Q: The target is antibiotic biosynthesis monooxygenase from Enterobacterales: MSVYIIASLTADPKAIKSIEPVLKELINKSRLENGCVRYDAFLGEKSVTFVEEWTSVDALNQHEKTIHFQALVLEIEKNNMGIEVNFVQSLM

The starting binder is a nanobody: DVQLQASGGGSVQAGGSLRLSCVASQNISSLSIMGWYRQVPGSQRERVALIFSGVIIYAGSVEGRFTISRDNAKNSIYLQMNNLKPEDSAVYYCRAIGRHSYWGQGTQVTVSS

Computed backbone of the complex, before any changes:
């Protein structure tokens, strides 16, 4: 019942830099949520990649209702960023 | 390349209702954020509603009166607009944000006193 997510934001480096405080707040707050096993973000030249693990779909659903998650959604929309969300499985 | 087709605009008297539809040219289940925007001539487009997974965000001016919904099976999003006011008059646009951002053509909504 673990949920594994790989999500990517794509945008110009300036847009990514402009939302860096929102990204850091998102990471810090998400790691404190019940059911968050992993919440890491990795910077590329024109991307941010999130690697997430949640103990359940319900934990993920609660995460999506948080202020720090909704702040990210609004920044994606405001900065015209690309987003891809993939639900994946552990190989092992 | 995703094409979006908005429809359902028209003229109504204040207090009336309209339902806008936006149909995508391909499966929308991979599009993470969808929404409705509106624009009055001479102004920037303003966000009306966003839908993202199970999360919905409304502009304060429309909350309680408008409802956004998403039907992946029909590749569509909708905006149910109730208790319409003259200040809701605008061209309404739908938008989808996935790997790229896509805009639909506008549909005119006119609310008369």
């Amino acid at each position: 019942m673990s949920v594994y997510i790989i999500a990517s934001l794509t945008a110009d480096p300036k847009a990514i830099k402009s939302i860096e405080p929102v990204l850091k707040e998102l990471i810090n707050k998400s790691r404190l949520e019940n059911g968050c096993v992993r919440y890491d973000a990795f910077l590329g030249e024109k991307s941010v990649t999130f690697v997430e693990e949640w103990t359940s779909v319900d934990a993920l659903n609660q995460h999506e209702k948080t202020i720090h998650f909704q702040a990210l959604v609004l920044e994606i929309e405001k900065n015209n960023m690309g987003i891809e969300v993939n639900f994946v499985q552990s190989l092992m | 390349d995703v094409q979006l087709q908005a429809s359902g605009g028209g003229s109504v008297q204040a207090g009336g209702s309209l339902r806008l539809s936006c149909v995508a040219s391909q499966n929308i289940s991979s599009l993470s954020i969808m929404g409705w925007y509106r624009q009055v001539p001479g102004s920037q487009r303003e966000r009306v509603a966003l839908i993202f997974s199970g999360v919905i965000i409304y502009a304060g001016s429309v909350e309680g009166r408008f409802t956004i919904s998403r039907d992946n099976a029909k590749n569509s999003i909708y905006l149910q607009m109730n208790n319409l006011k003259p200040e809701d008059s605008a061209v309404y646009y739908c938008r989808a944000i996935g790997r790229h951002s896509y805009w639909g053509q506008g549909t005119q909504v006119t609310v008369s006193s």

Where do they meet?

A: On a target helix carrying E64, F69, V73 and E77, the N80 loop, and a strand carrying I83 and E84. The binder's CDR1, CDR2 and framework face the helix, while CDR3 reaches the loop and strand. Numbering is sequential along each chain, not by an antibody scheme. Every structure and binding effect here is computed, not measured.

Q: Would F52K, in CDR2, make a stronger or weaker candidate?

A: Neither; it is predicted to be equivalent, so it is not kept. Phenylalanine packs against target F69 and V73. Lysine retains only F69, and binder V55 also meets that ring, perhaps compensating.

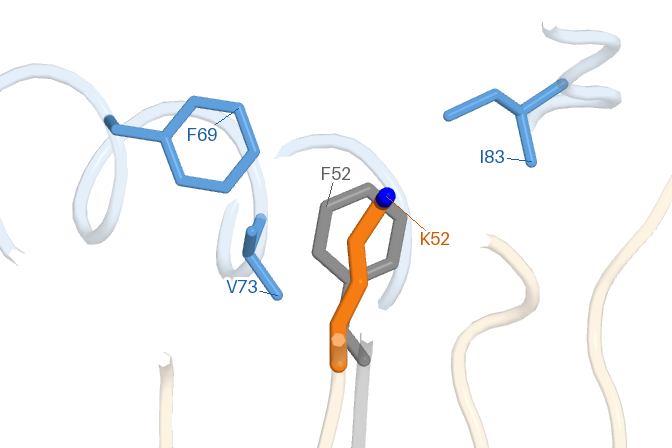
F52K beside target F69, V73 and I83, with the old side chain gray, the new orange and the target's residues blue. In every panel, a dashed line is a polar contact in that particular model; the text follows the consensus of the predictions, so the two can differ.

Q: How would R99D, in CDR3, change engagement with the target?

A: It weakens predicted engagement. Arginine forms a salt bridge with target E84 and a backbone hydrogen bond with I83. Aspartate loses both, only grazing G82 and I83, plausibly because E84 repels it.

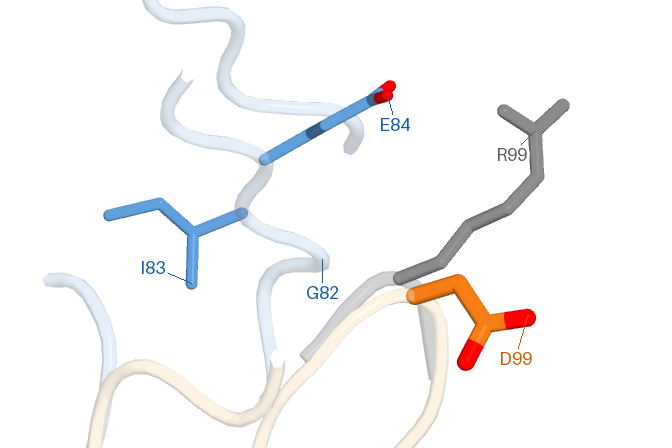
R99D with target G82, I83 and E84.

Q: True or false: with L50N in CDR2, predicted binding falls below the running best.

A: True, far below. Leucine lies against target E77, whereas the asparagine design has no reliable pose. A nonpolar side chain may be needed to support this surface.

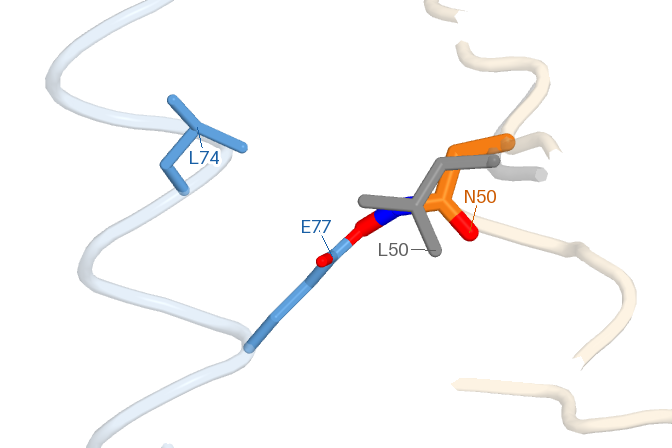
L50N with target L74 and E77.

Q: Is the CDR3 variant G98I predicted to be the better binder?

A: No, much worse. The position keeps its backbone hydrogen bond to target I83, but neighboring R99 loses its own. A branched side chain probably hinders a backbone shape that glycine allows.

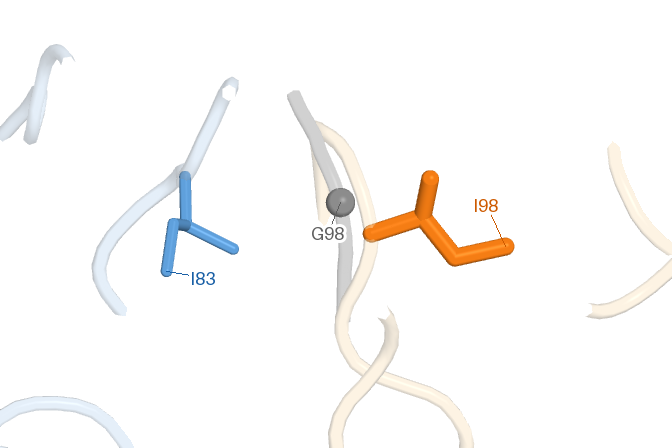
G98I with target I83.

Q: Would S101F, in CDR3, make the binder better?

A: Probably not; the prediction is far worse. Serine hydrogen-bonds to target N80. Phenylalanine instead rests against N80 and M81, apparently a poor exchange for that polar contact.

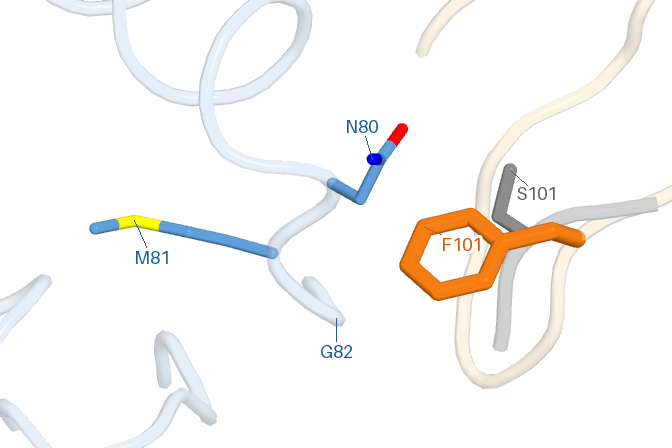
S101F with target N80, M81 and G82.

Q: Would R95D, in CDR3, make a stronger or weaker candidate?

A: Much weaker, by prediction. Arginine forms a salt bridge with target E77 and a hydrogen bond with N80. With aspartate no dependable pose emerges; it is probably too short, and would bring negative charge toward E77.

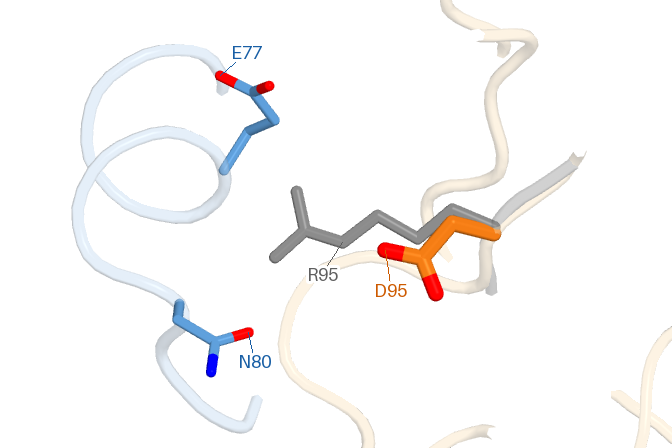
R95D, laid onto the earlier design's pose, with target E77 and N80.

Q: How would F52I and R99L together change engagement?

A: They greatly weaken predicted engagement, leaving the pose uncertain. They remove the ring against target F69 and V73 and the charge paired with E84, but neither edit can be blamed individually.

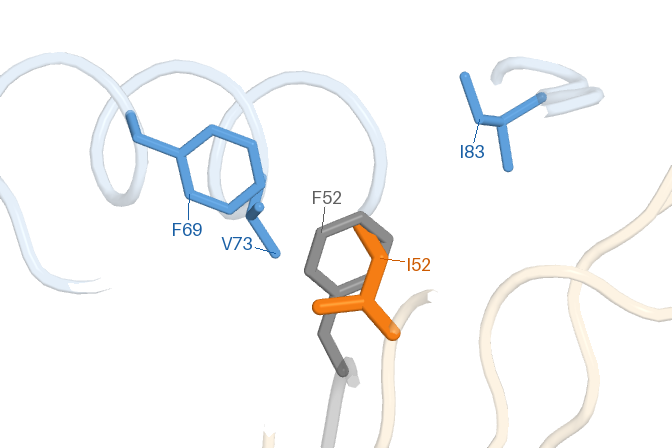
F52I with target F69, V73 and I83.

Q: True or false: with G54S in CDR2, predicted binding falls below the running best.

A: False; it improves, and this design becomes the running best. Glycine has no lasting target contact, while serine hydrogen-bonds to target E64, whose carboxylate suits a hydroxyl donor. Binder V55 also gains contact with target F69.

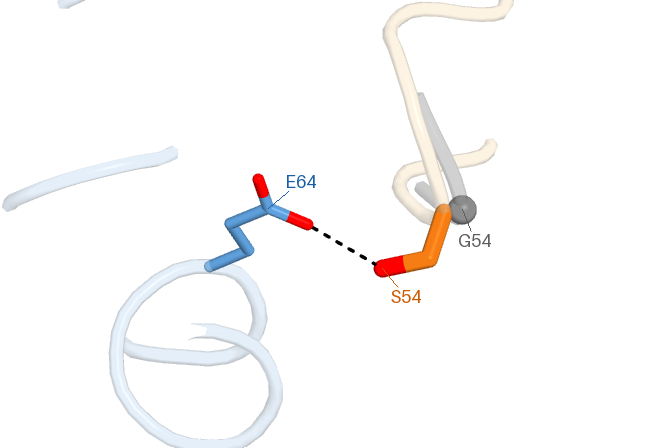
G54S with target E64.

Q: Is R95N predicted to be the better binder?

A: No, far worse. Arginine's links to target E77 and N80 vanish, with nothing stable replacing them. Asparagine is neutral, so repulsion is unlikely to be the whole story at this position; reach probably matters.

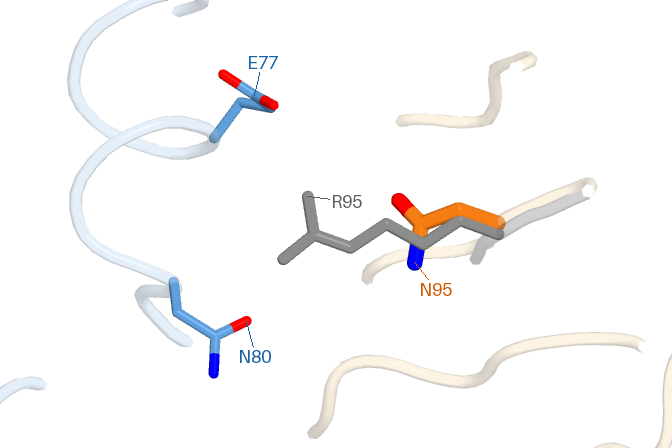
R95N with target E77 and N80.

Q: Would L31F, in CDR1, make the binder better?

A: Probably not; the prediction looks unchanged, and leucine stays. It only brushes target V85, and phenylalanine finds no consistent partner, so little is lost or gained.

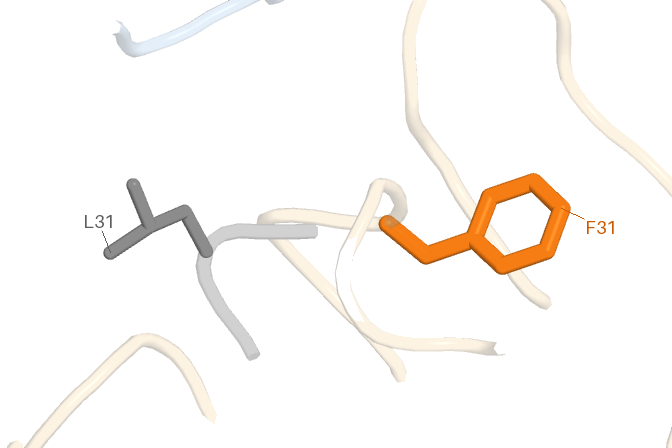
L31F, with the old binder laid onto the new pose and no target residue close enough to draw.

Q: Would V55L, in CDR2, make a stronger or weaker candidate?

A: Stronger, by prediction, and it joins G54S in the running best. Valine touches target E64, F69 and Q70. The longer leucine trades charged E64 for nonpolar V73, a likely better match, and binder I57 gains contact with target Q70.

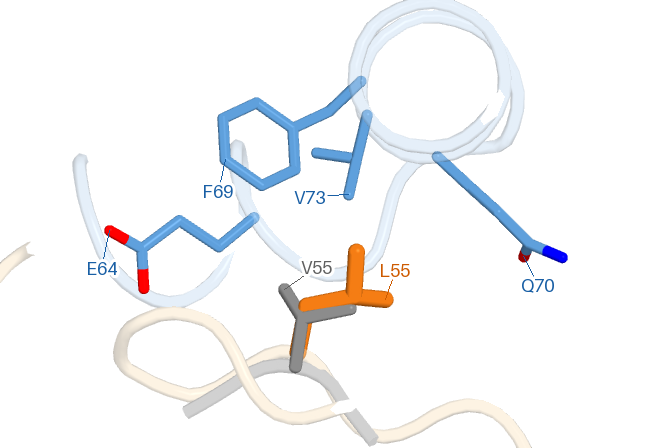
V55L with target E64, F69, Q70 and V73.

Q: How would R99K change engagement?

A: It leaves predicted engagement about the same and is not adopted here. Lysine, also long and positive, reproduces arginine's backbone bond to target I83 and its packing and salt bridge with E84.

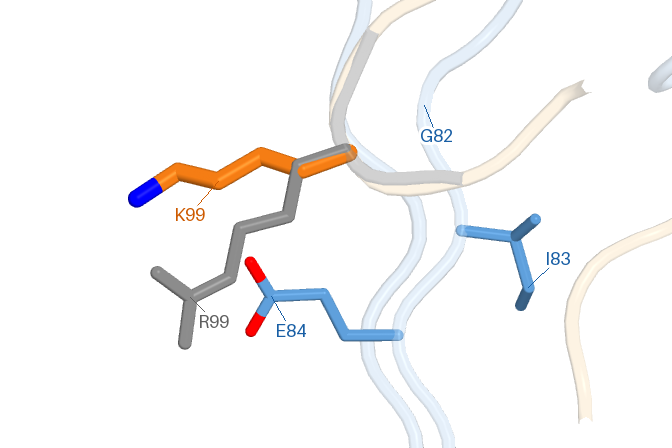
R99K with target G82, I83 and E84.

Q: True or false: with R95K, predicted binding falls below the running best.

A: False; it is about equal, and arginine stays. Lysine keeps the hydrogen bond to target N80 without the salt bridge to E77, suggesting that reaching N80 matters more.

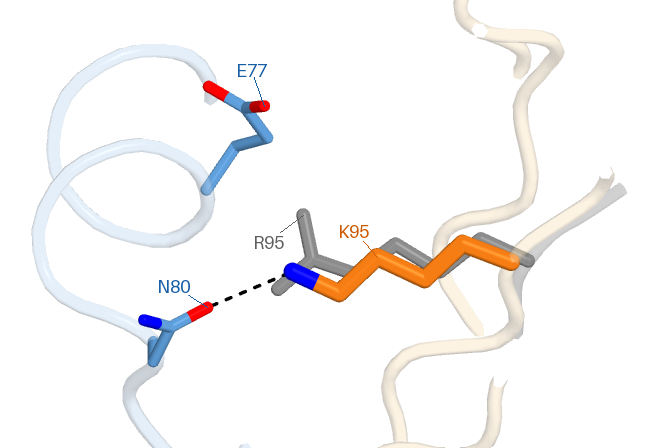
R95K with target E77 and N80.

Q: Is the CDR1 variant S29F predicted to be the better binder?

A: No, comparable, so serine stays. Neither side chain makes a persistent target contact, which leaves the added ring nothing evident to contribute.

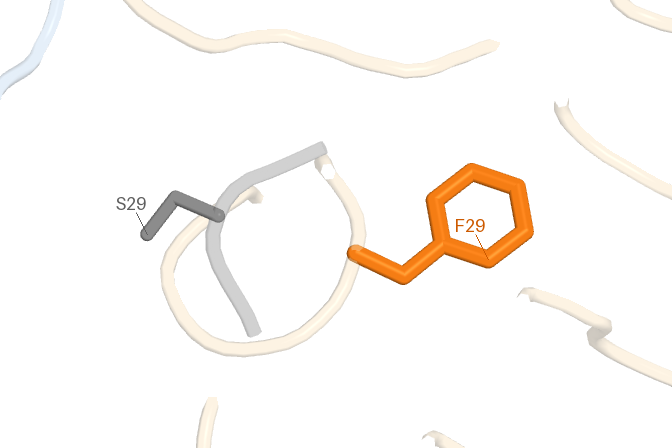
S29F, with the old binder laid onto the new pose and no target residue near enough to show.

Q: Would I33W, in CDR1, make the binder better?

A: Probably not; the prediction is much worse. Isoleucine sits against target V73 and I76, while tryptophan meets E77 instead. Despite new contacts elsewhere, binder L31 loses target V85 and F87, and binder L50 loses E77. The large ring seems to disturb its neighbors.

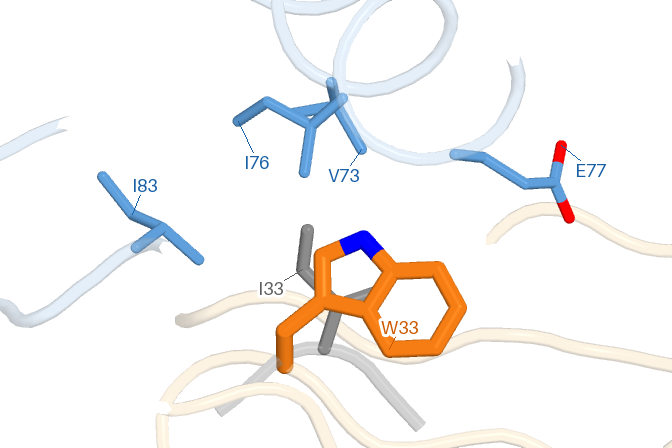
I33W with target V73, I76, E77 and I83.

Q: Would S53L in CDR2, together with R99K, make a stronger or weaker candidate?

A: Stronger, by prediction, and both enter the running best. Leucine replaces serine's hydrogen bond to target E64 with packing, while binder S54 gains a hydrogen bond to target N61 and packs against E64. K99 still contacts target I83 and E84, though the salt bridges from binder positions 99 and 95 are gone. R99K alone was neutral, which points toward S53L, although that edit never appears alone.

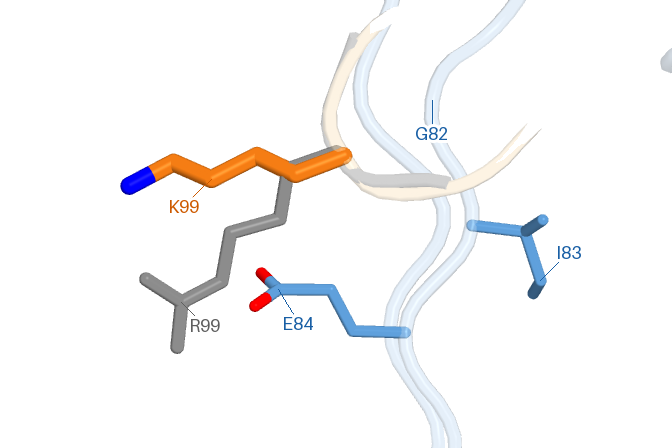
R99K with target G82, I83 and E84.

Q: How would I33W with I57L, in CDR2, change engagement?

A: They weaken predicted engagement. Tryptophan adds target V73 and E77 to isoleucine's current partners, I76 and I83, but binder L31 again loses target V85 and F87. I57 packs against target Q70 and L74, whereas leucine only skims Q70. Either edit could contribute, though I33W was unfavorable alone earlier.

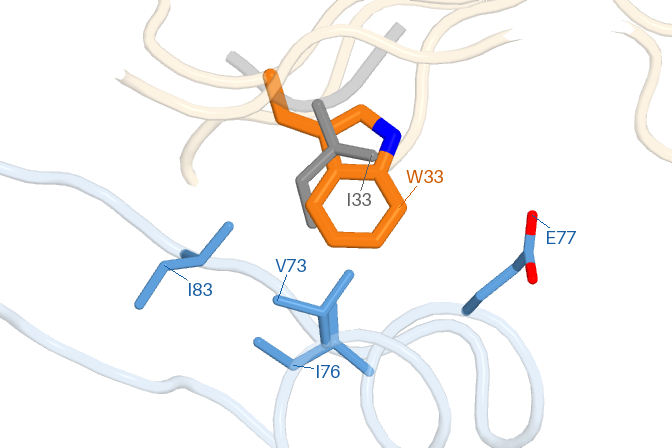
I33W with target V73, I76, E77 and I83.

Q: True or false: with L55I, predicted binding falls below the running best.

A: True, by a wide margin. Isoleucine gives up target V73 for E64, returning to valine's contacts. Binder I33 loses target I83 and binder F52 loses target V85, although R95 regains its salt bridge. Branching next to the backbone, shared by valine and isoleucine, seems to fit less well here.

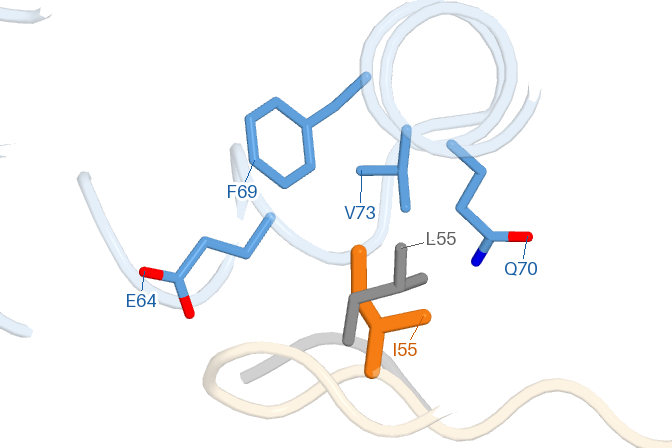
L55I with target E64, F69, Q70 and V73.

Q: Is R95Y predicted to be the better binder?

A: No, worse. Tyrosine hydrogen-bonds to target E77 but gives up arginine's bond to N80. Every substitution here that lacks that bond fares worse.

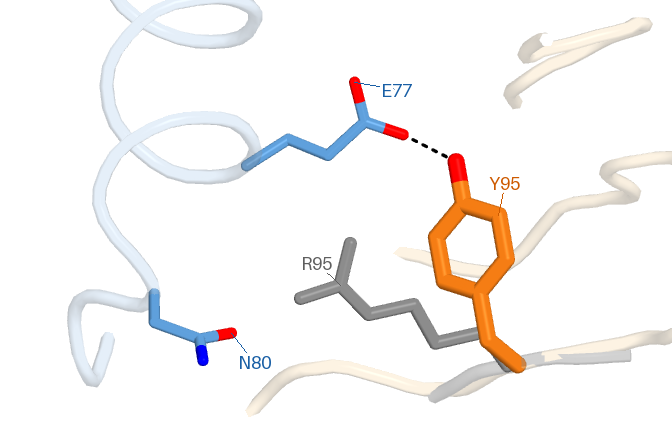
R95Y with target E77 and N80.

Q: Which design is best overall?

A: The one carrying S53L, G54S, V55L and R99K. It is predicted to bind far better than the start, with a confidently modelled interface: DVQLQASGGGSVQAGGSLRLSCVASQNISSLSIMGWYRQVPGSQRERVALIFLSLIIYAGSVEGRFTISRDNAKNSIYLQMNNLKPEDSAVYYCRAIGKHSYWGQGTQVTVSS

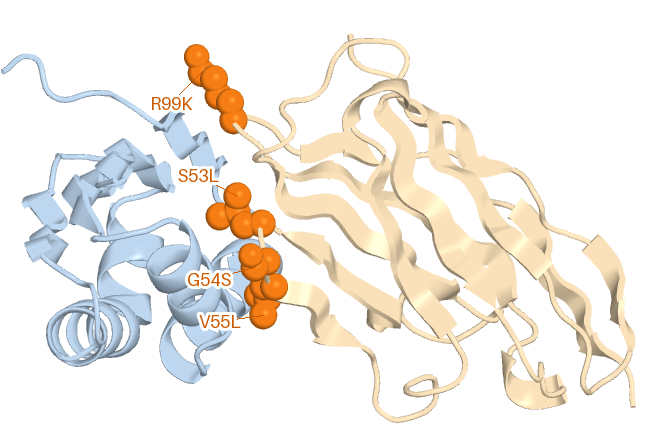
The final complex, target pale blue and binder pale orange, with side chains that differ from the start as orange spheres.

Q: What does this target want from a binder?

A: Along the helix, the predictions favor a small hydrogen-bonding serine at binder position 54 for target N61 and E64, with leucine beside it at 53, and leucine at 55 against target F69, Q70 and V73. Binder I33, F52 and I57 supply further packing, though lysine is tolerated at 52. Framework Y37 and R47 hold target E77 throughout the best design's pose, but neither is varied.

In CDR3, they favor a long, positive side chain at 95 and serine at 101, both bonding to target N80. Glycine at 98 and arginine or lysine at 99 pair their backbones with target I83, placing positive charge near E84.

They disfavor aspartate at 95 or 99, asparagine at 50 or 95, tyrosine at 95, isoleucine at 55, and added bulk at 33, 98 or 101. Aromatic rings at 29 or 31 bring no predicted gain.